# Reading an antibody interface with ClpS, one mutant at a time

The target is ClpS, the adapter protein of the ATP-dependent Clp protease, from an unclassified Picosynechococcus. The site is a patch of helical surface and an adjoining loop. The binder is an antibody Fv.

Target sequence: MSTGVIEKRSAATVRKPAPRYRVLLHNDDFNPMEHVVQTLIQTVAGLTQPQAVSIMMEAHTNGLALVITCVQEHAEFYCETLKSHGLSSTIEPDD

Starting design: VH: EVQLVESGGVLVKPGGSLKLSCAASGFTFSNYYMSWVRQTPEKRLEWVATINKDGEQKYYTDDVKGRFTVSRDNARNNLFLQMSHLRSEDTGIYYCSRLNKFGVADFWGRGTTLTVSS VL: DIQMTQSPTSLSVSVGETVTITCRISENKVVFVAWYQQKEGKSPQLLVYANDKLADGVPSRFSGSGSGTQYSLKINSLQSEDFGNYYCQHTFSYPLTFGGGTKVEIK

The predicted pose of the binder on its target:
């Protein structure tokens, strides 16, 4: 459902939701899938094994996969943790 | 060209010790997990051991735990298997293999033959 | 541990026939299966990984399939160079267990 703000607001301050970031996993041809999957599960709370396998396979097929969308501080933590385990990861704003 | 060349397989008496070597070339050795797989005289394939890129994590089939140690020298592109307390069921052709990211051996050496017999 | 039951143990077939080899997995987990070919006097070579993906350079007459506890390797229109031994292996988790093998002989 697309919903736009169609009404011009007066001088009142509009409170914005916290910005969200996409955590991305990039394909690599060297880390075994077991390591990739275990690292994802251990890094991202609540990620199940089937979800981690799907993310790894999407990165393999398309070069890139969305891991999770979250607030910036969490996205930075996830990205750095994935990189510390030898995986290739970046973050980007969720527009 | 990717090459894996195993060596060190000989006739050894039960209870003996032996170290197998695998010389790797034609790829960046330190980027890959490596494995040892053996083939029995009955032609069955048995996974023996796997080692990660930097050698910090090692995995073994239950049958060889406590008797075999896998190791690697990334500066010299060598994979090793130190074996002790050898048994007749350890007899076979030992292959060095390179693992891709799906845990599959995408390249195999020629193998070296170990015979454990009185 | 996950055990791989491979069947049949052997096949005697003619060039041009279609061959199907099956592996059953002892546990219903998320498992990826690989298939290897070993010709007489040679080392094994990878044919299929991740259930259904062909390794580089493998002819399209080979295909892998399966999910859950049952996986298959299919050889369409078998060629004379295809005889040898075939092995399945699971590669998702340790131990990396192989099937018992299937010998494919030309009749």
């Amino acid at each position: 459902m697309s919903t736009g703000v169609i009404e011009k607001r007066s001088a009142a301050t509009v409170r914005k939701p916290a910005p969200r970031y996409r955590v991305l996993l990039h394909n690599d041809d060297f880390n075994p899938m077991e390591h990739v999957v275990q690292t994802l599960i251990q890094t991202v709370a609540g990620l199940t094994q089937p979800q981690a396998v799907s993310i790894m396979m999407e990165a393999h097929t398309n070069g890139l996969a969305l891991v999770i969308t979250c607030v910036q501080e969490h996205a930075e933590f996830y990205c750095e943790t994935l990189k510390s385990h030898g995986l290739s990861s970046t973050i980007e704003p969720d527009d | 060209e990717v090459q894996l060349v195993e060596s060190g397989g000989v006739l050894v008496k039960p209870g003996g010790s032996l170290k197998l070597s695998c010389a790797a070339s034609g790829f960046t050795f330190s980027n890959y997990y490596m494995s040892w797989v053996r083939q029995t005289p009955e032609k069955r394939l048995e996974w023996v051991a796997t080692i990660n890129k930097d050698g910090e994590q090692k995995y073994y089939t239950d049958d060889v735990k406590g008797r075999f140690t896998v190791s690697r020298d990334n500066a010299r592109n060598n994979l090793f298997l130190q074996m002790s307390h050898l048994r007749s069921e350890d007899t076979g052709i030992y292959y060095c293999s390179r693992l891709n990211k799906f845990g599959v051996a995408d390249f195999w050496g020629r193998g070296t033959t170990l015979t454990v017999s009185s | 541990d996950i055990q791989m039951t491979q069947s049949p143990t052997s096949l005697s077939v003619s060039v041009g026939e279609t061959v199907t080899i099956t592996c059953r997995i002892s546990e219903n987990k998320v498992v990826f299966v690989a298939w290897y070919q070993q010709k007489e006097g040679k080392s094994p070579q990878l044919l299929v990984y991740a259930n259904d993906k062909l390794a580089d350079g493998v002819p399209s007459r080979f295909s892998g399939s399966g999910s859950g506890t049952q996986y298959s390797l299919k050889i369409n229109s078998l060629q004379s160079e295809d005889f040898g031994n075939y092995y399945c292996q699971h590669t998702f988790s340790y131990p990396l267990t192989f099937g018992g093998g299937t010998k494919v002989e030309i009749k």

Binder residues are marked HC (heavy chain) or LC (light chain), and numbering runs sequentially along each chain. Every structure and outcome here is a computed prediction, untested by experiment. Each mutant is built on the running best and compared with it, beginning with the starting design.

## 1. HC E56S

HC E56, in CDR-H2, has no lasting contact with the target. The predicted affinity with serine shows no real departure from the running best. Serine makes no steady contact either, which probably explains why losing the charge matters so little.

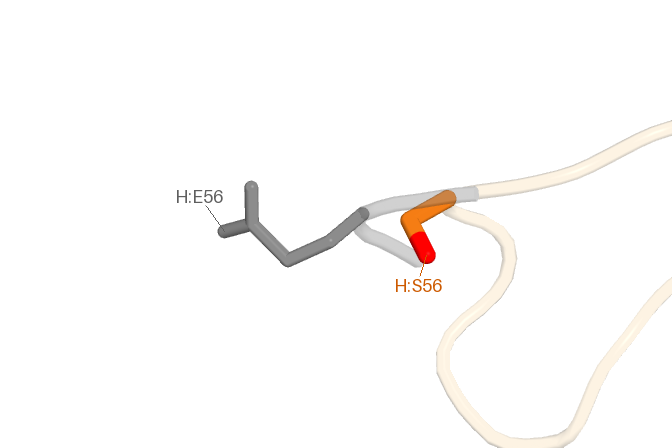
HC E56S, with the old side chain gray and the new one orange; target residues, blue in these close-ups, are too distant to appear. The close-ups each come from a single predicted structure, whose polar contacts are dashed; some don't hold up in repeat predictions, and the text doesn't count them.

## 2. HC K101H

HC K101, in CDR-H3, hydrogen-bonds to target N27, H60 and the D28 backbone, lies against D29 and H60, and pairs its backbone with that of M33. With histidine, the binder is expected to bind less tightly. The mutant cannot be placed reliably. Histidine is shorter and mostly uncharged, so it probably cannot replace lysine in this polar network.

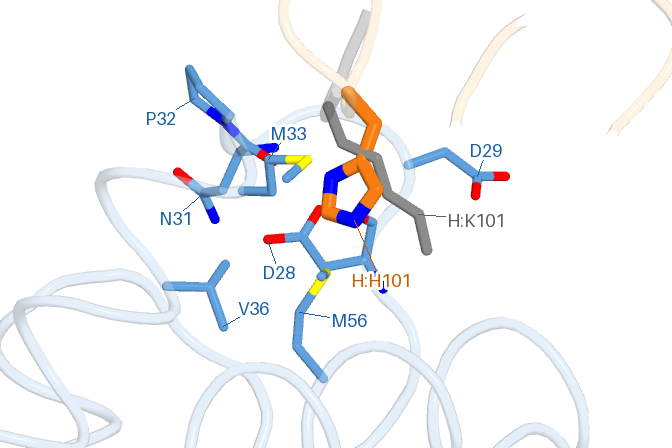
HC K101H near target D28, D29 and M33.

## 3. HC N31D, HC Y33W, LC F32L

In CDR-H1, HC N31 rests on target F30 and HC Y33 on target P32. In CDR-L1, LC F32 covers target M33, V53 and M57. Upon these substitutions, the complex is predicted to form less readily. Its geometry is uncertain, and we cannot separate the effects of the added charge, the larger ring and the lost ring.

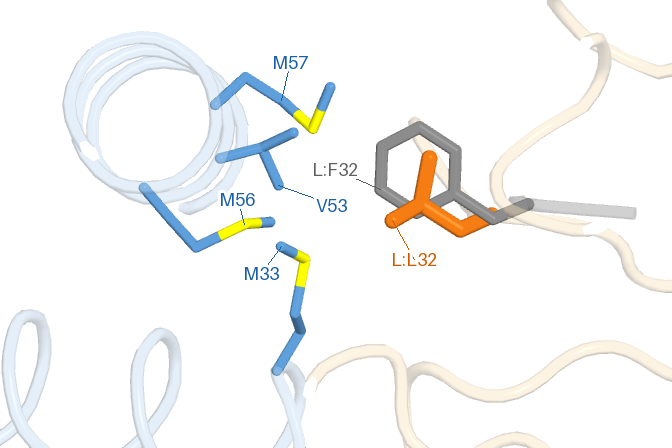
LC F32L near target M33, V53, M56 and M57.

## 4. LC F92S

LC F92, in CDR-L3, sits against target M33, Q49 and V53. The binder bearing serine is predicted to perform like the running best. Serine only grazes target M33 and E34, but the LC V30 backbone gains a hydrogen bond to target Q49, perhaps offsetting the lost packing. The starting design remains the running best.

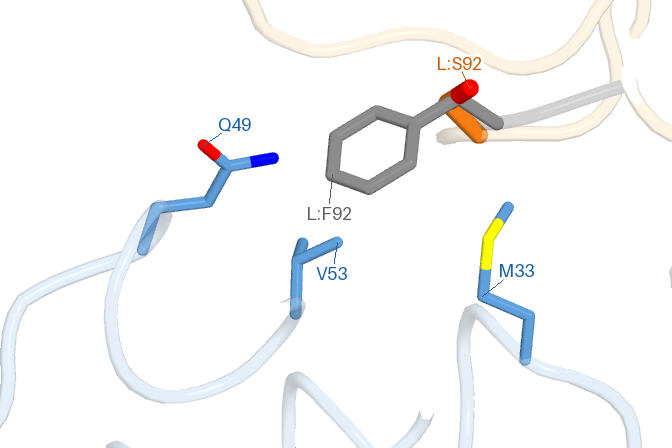
LC F92S near target M33, Q49 and V53.

## 5. HC F102Y, LC F92L, LC L96K

HC F102, in CDR-H3, contacts target M33, M56, M57 and H60. LC F92 meets target M33, Q49 and V53, while LC L96, also in CDR-L3, has no steady partner. Predicted affinity improves, and all three substitutions carry forward.

HC Y102 keeps target M33 and hydrogen-bonds to H60, LC L92 keeps target M33 and V53, and LC K96 forms a salt bridge with target E34. Elsewhere, HC Y33 gains a hydrogen bond to target N31, as does the LC V30 backbone to target Q49. HC K101 trades packing on target D29 for M33, and LC F32 loses target V53. The new polar pairings plausibly help, but no single substitution can take the credit.

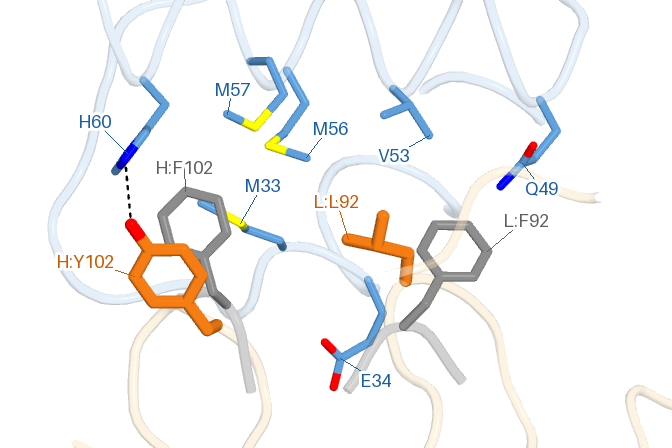
LC F92L and HC F102Y near target M33, E34, V53 and H60.

## 6. HC Y33G

HC Y33 now hydrogen-bonds to target N31 and lies against P32 and H35. With glycine, the binder is expected to bind far less tightly. No dependable pose emerges. Glycine removes both ring and hydroxyl and loosens the backbone, so this lone substitution suggests that the tyrosine is an anchor.

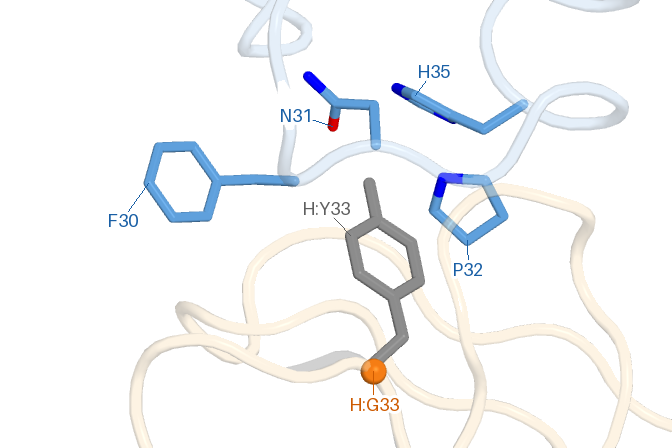
HC Y33G, overlaid on the earlier design's pose, near target F30, N31, P32 and H35.

## 7. HC Y33R, HC K101L, HC Y102L

HC Y33 holds target N31, P32 and H35. HC K101 bonds to target N27, D28, M33 and H60, and HC Y102 meets target M33 and H60. Upon these substitutions, the complex is predicted to form much less readily. The binding mode is unresolved. Leucine side chains cannot hydrogen-bond, a likely cost, although the arginine could also be responsible.

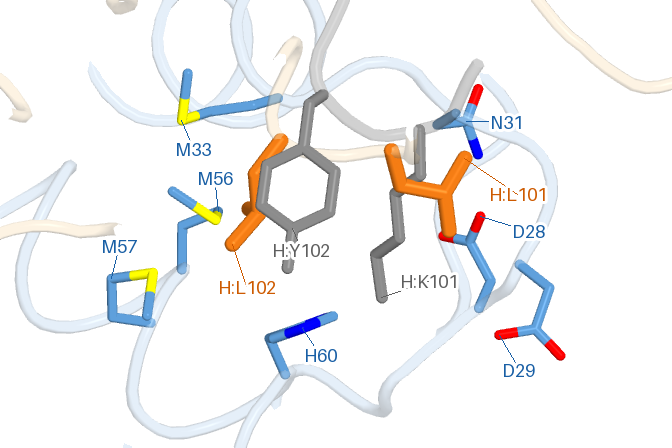
HC K101L and HC Y102L near target D28, M33 and H60.

## 8. HC N31L

HC N31 rests against target F30. The binder bearing leucine is predicted to underperform the running best. Leucine still touches that ring, so the contacts do not explain the decline. An aromatic neighbor does not guarantee that a hydrophobic residue will help.

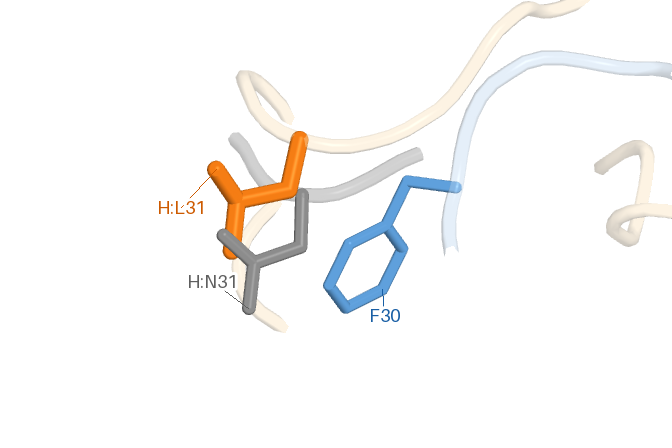
HC N31L beside target F30.

## 9. HC Y59W

HC Y59, in CDR-H2, hydrogen-bonds to target H35. Predicted affinity with tryptophan stays level with the running best. Tryptophan bonds to target Q38 instead, and HC K101 regains packing on target D29. One hydrogen bond may simply replace another, and the substitution is not kept.

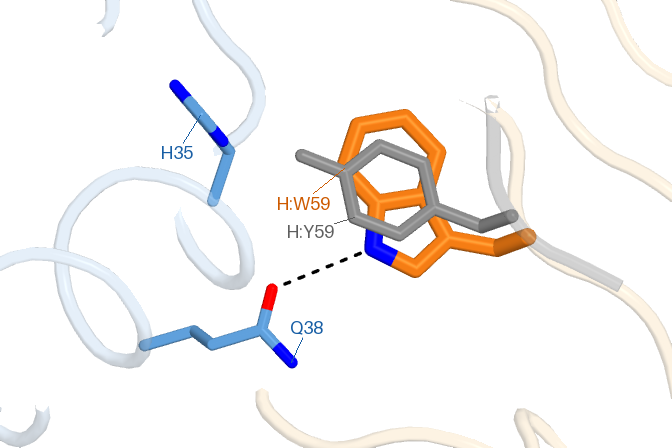
HC Y59W near target H35 and Q38.

## 10. HC Y33S, HC Y102H, LC F32M

HC Y33 engages target N31, P32 and H35, HC Y102 engages target M33 and H60, and LC F32 covers target M33 and M57. With these substitutions, the binder is expected to bind far less tightly. Its placement is unreliable. Losing the HC Y33 ring may be enough, as mutant 6 suggests, but the other changes could contribute.

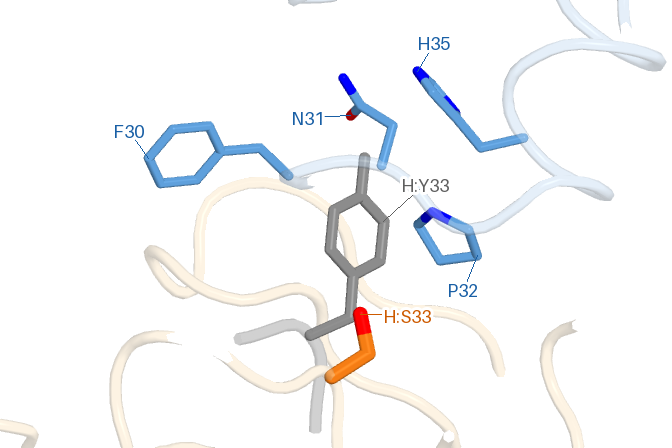
HC Y33S near target F30, N31, P32 and H35.

## 11. HC Y59F

This substitution removes the hydroxyl from HC Y59, the hydrogen-bond partner of target H35. The complex is predicted to form about as readily as before. Phenylalanine only brushes target H35 and Q38, so the hydrogen bond appears dispensable. The running best keeps tyrosine.

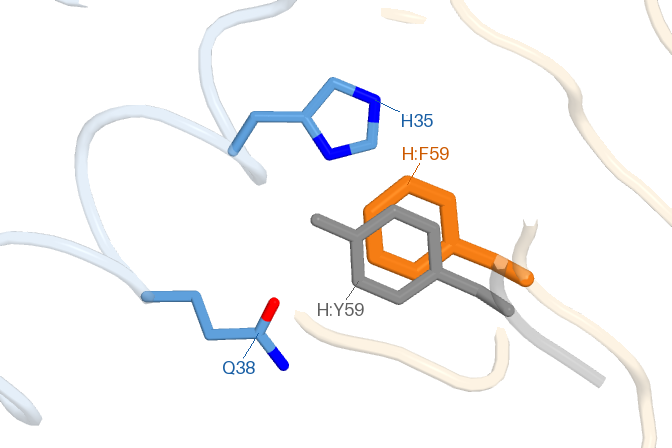
HC Y59F near target H35 and Q38.

## 12. HC G103N

HC G103, in CDR-H3, lightly touches target P32 and E34. The binder bearing asparagine is predicted to fall far below the running best. No convincing pose is found. There may be no room for a side chain, or the loop may need a backbone shape that favors glycine.

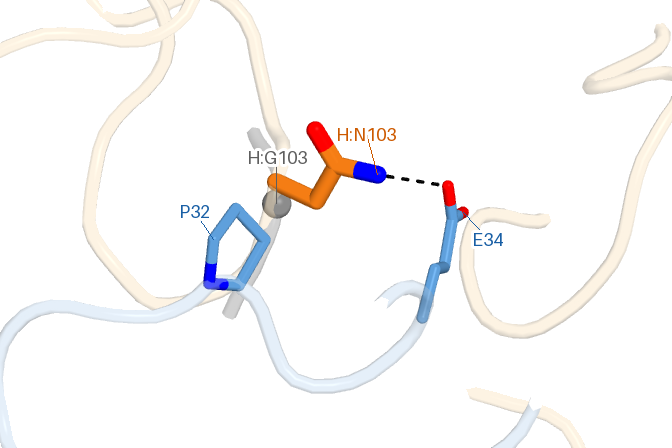
HC G103N near target P32 and E34.

## 13. LC L92Y

LC L92 nestles against target M33 and V53. Predicted affinity with tyrosine declines sharply. The complex has no well-defined arrangement. Bulk alone is an incomplete explanation, since the starting design accommodates phenylalanine here. The hydroxyl, or the other changes from mutant 5, may make the difference.

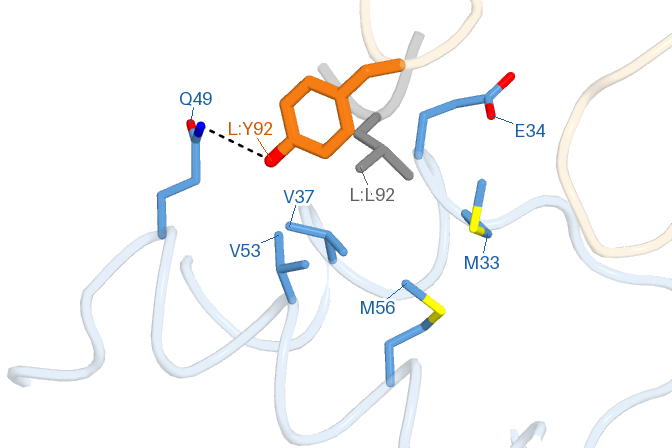
LC L92Y near target M33, E34, Q49 and V53.

## 14. HC Y33T, HC Y59R, HC Y102F

These tyrosines hydrogen-bond to target N31, H35 and H60, respectively. With all three replaced, the binder is expected to bind much less tightly. The new contacts cannot be read with confidence. HC Y33T is a natural suspect given mutant 6, but none of these substitutions is tested alone.

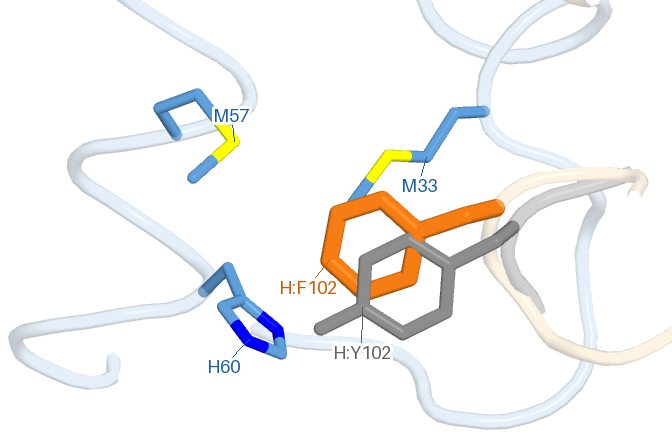
HC Y102F near target M33, M57 and H60.

## 15. HC Y33K, HC Y59N, LC F32P

HC Y33 contacts target N31, P32 and H35, HC Y59 bonds to target H35, and LC F32 lies on target M33 and M57. Upon these substitutions, the complex is predicted to form far less readily. Its structure remains uncertain. Aromatic packing is presumably lost, and proline may also distort CDR-L1.

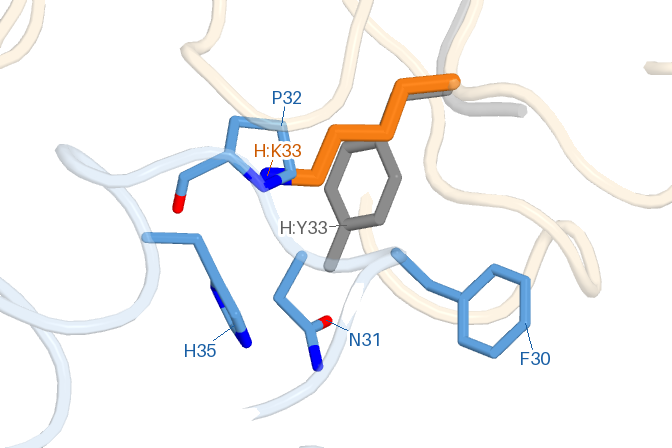
HC Y33K, overlaid on the earlier design's pose, near target F30, N31, P32 and H35.

## 16. LC L92I

Here the leucine against target M33 and V53 becomes its isomer. The binder bearing isoleucine is predicted to underperform the running best by a wide margin. It has no trustworthy pose. Branching closer to the backbone may strain the loop, but the contacts leave the size of the loss unexplained.

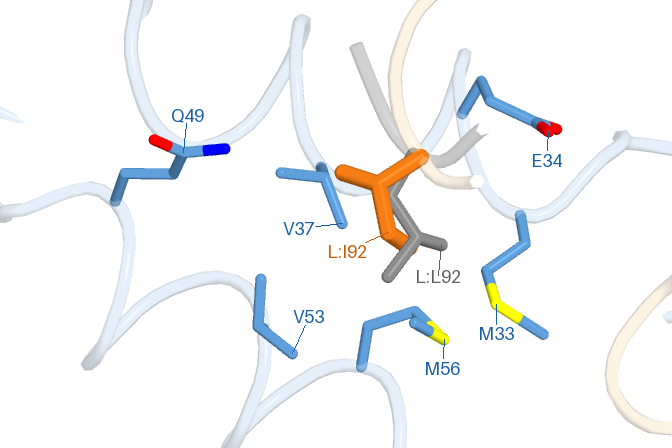
LC L92I near target M33, E34, V37 and V53.

## 17. HC Q57I

HC Q57, in CDR-H2, skims target H35 and H85. Predicted affinity with isoleucine improves, making this the running best. Isoleucine packs against both histidines, while HC K101 loses its packing on target M33. A compact nonpolar side chain probably covers those rings better than glutamine does.

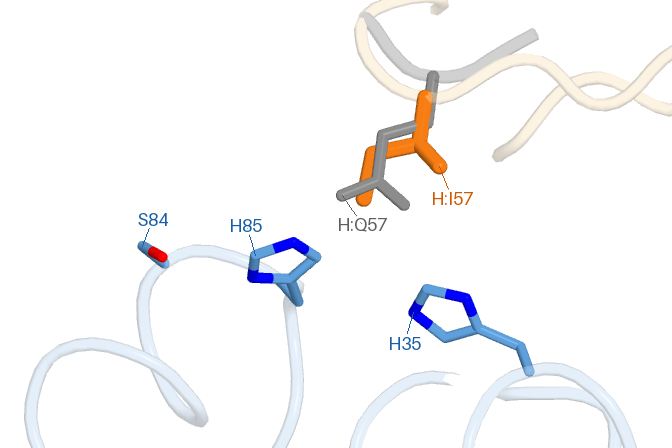
HC Q57I near target H35, S84 and H85.

## 18. HC K53L

HC K53, in CDR-H2, lies against target F30. With leucine, the binder is expected to bind more tightly, and the substitution is kept. The partner is unchanged, but leucine may cover the ring without the cost of partly burying a charge. The same residue does not help at HC 31, so its position around target F30 seems to matter.

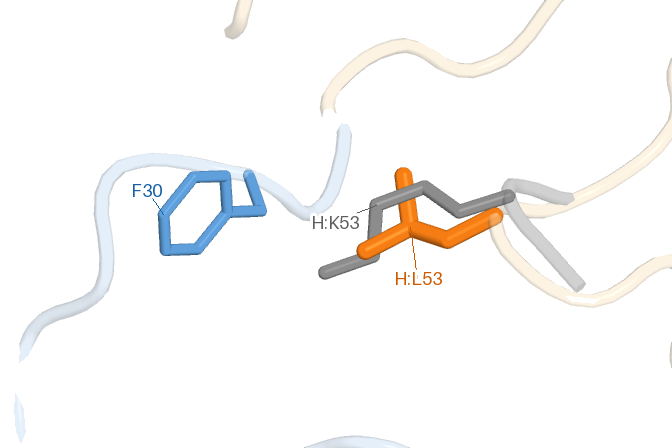
HC K53L beside target F30.

## What this target wants

The overall best is mutant 18, which carries HC K53L, HC Q57I, HC F102Y, LC F92L and LC L96K. It is predicted to bind far better than the starting design, with a confidently modelled interface.

Final design: VH: EVQLVESGGVLVKPGGSLKLSCAASGFTFSNYYMSWVRQTPEKRLEWVATINLDGEIKYYTDDVKGRFTVSRDNARNNLFLQMSHLRSEDTGIYYCSRLNKYGVADFWGRGTTLTVSS VL: DIQMTQSPTSLSVSVGETVTITCRISENKVVFVAWYQQKEGKSPQLLVYANDKLADGVPSRFSGSGSGTQYSLKINSLQSEDFGNYYCQHTLSYPKTFGGGTKVEIK

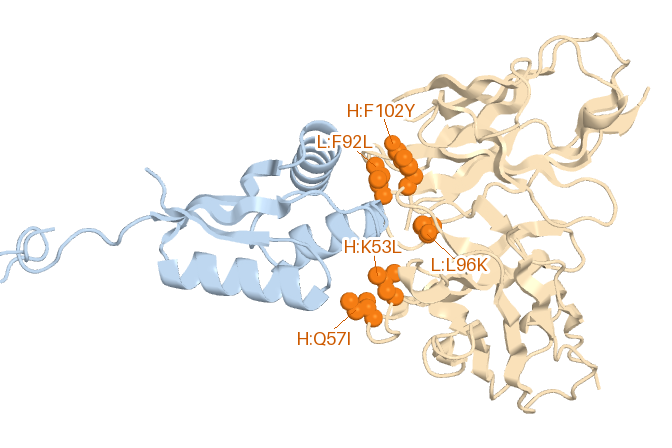
The final complex, with the target pale blue, the binder pale orange and side chains that differ from the start as orange spheres.

The predictions favor a polar core: HC Y33 against target N31, P32 and H35, and HC K101 reaching target N27, D28 and H60, with glycine kept at HC 103. Around it they favor nonpolar packing, with HC L53 on target F30, HC I57 on target H35 and H85, and LC F32 on target M33 and M57, although LC F32 is never tested alone.

As a set, they also favor HC Y102 bonding to target H60, LC L92 on target M33 and V53, and a positive charge at LC 96 opposite target E34. HC 59 accepts any of the aromatic residues tried there, and HC 56 tolerates serine.

The predictions argue against replacing HC Y33, HC K101 or HC G103, against leucine at HC 31, and against swapping LC L92 for tyrosine or isoleucine.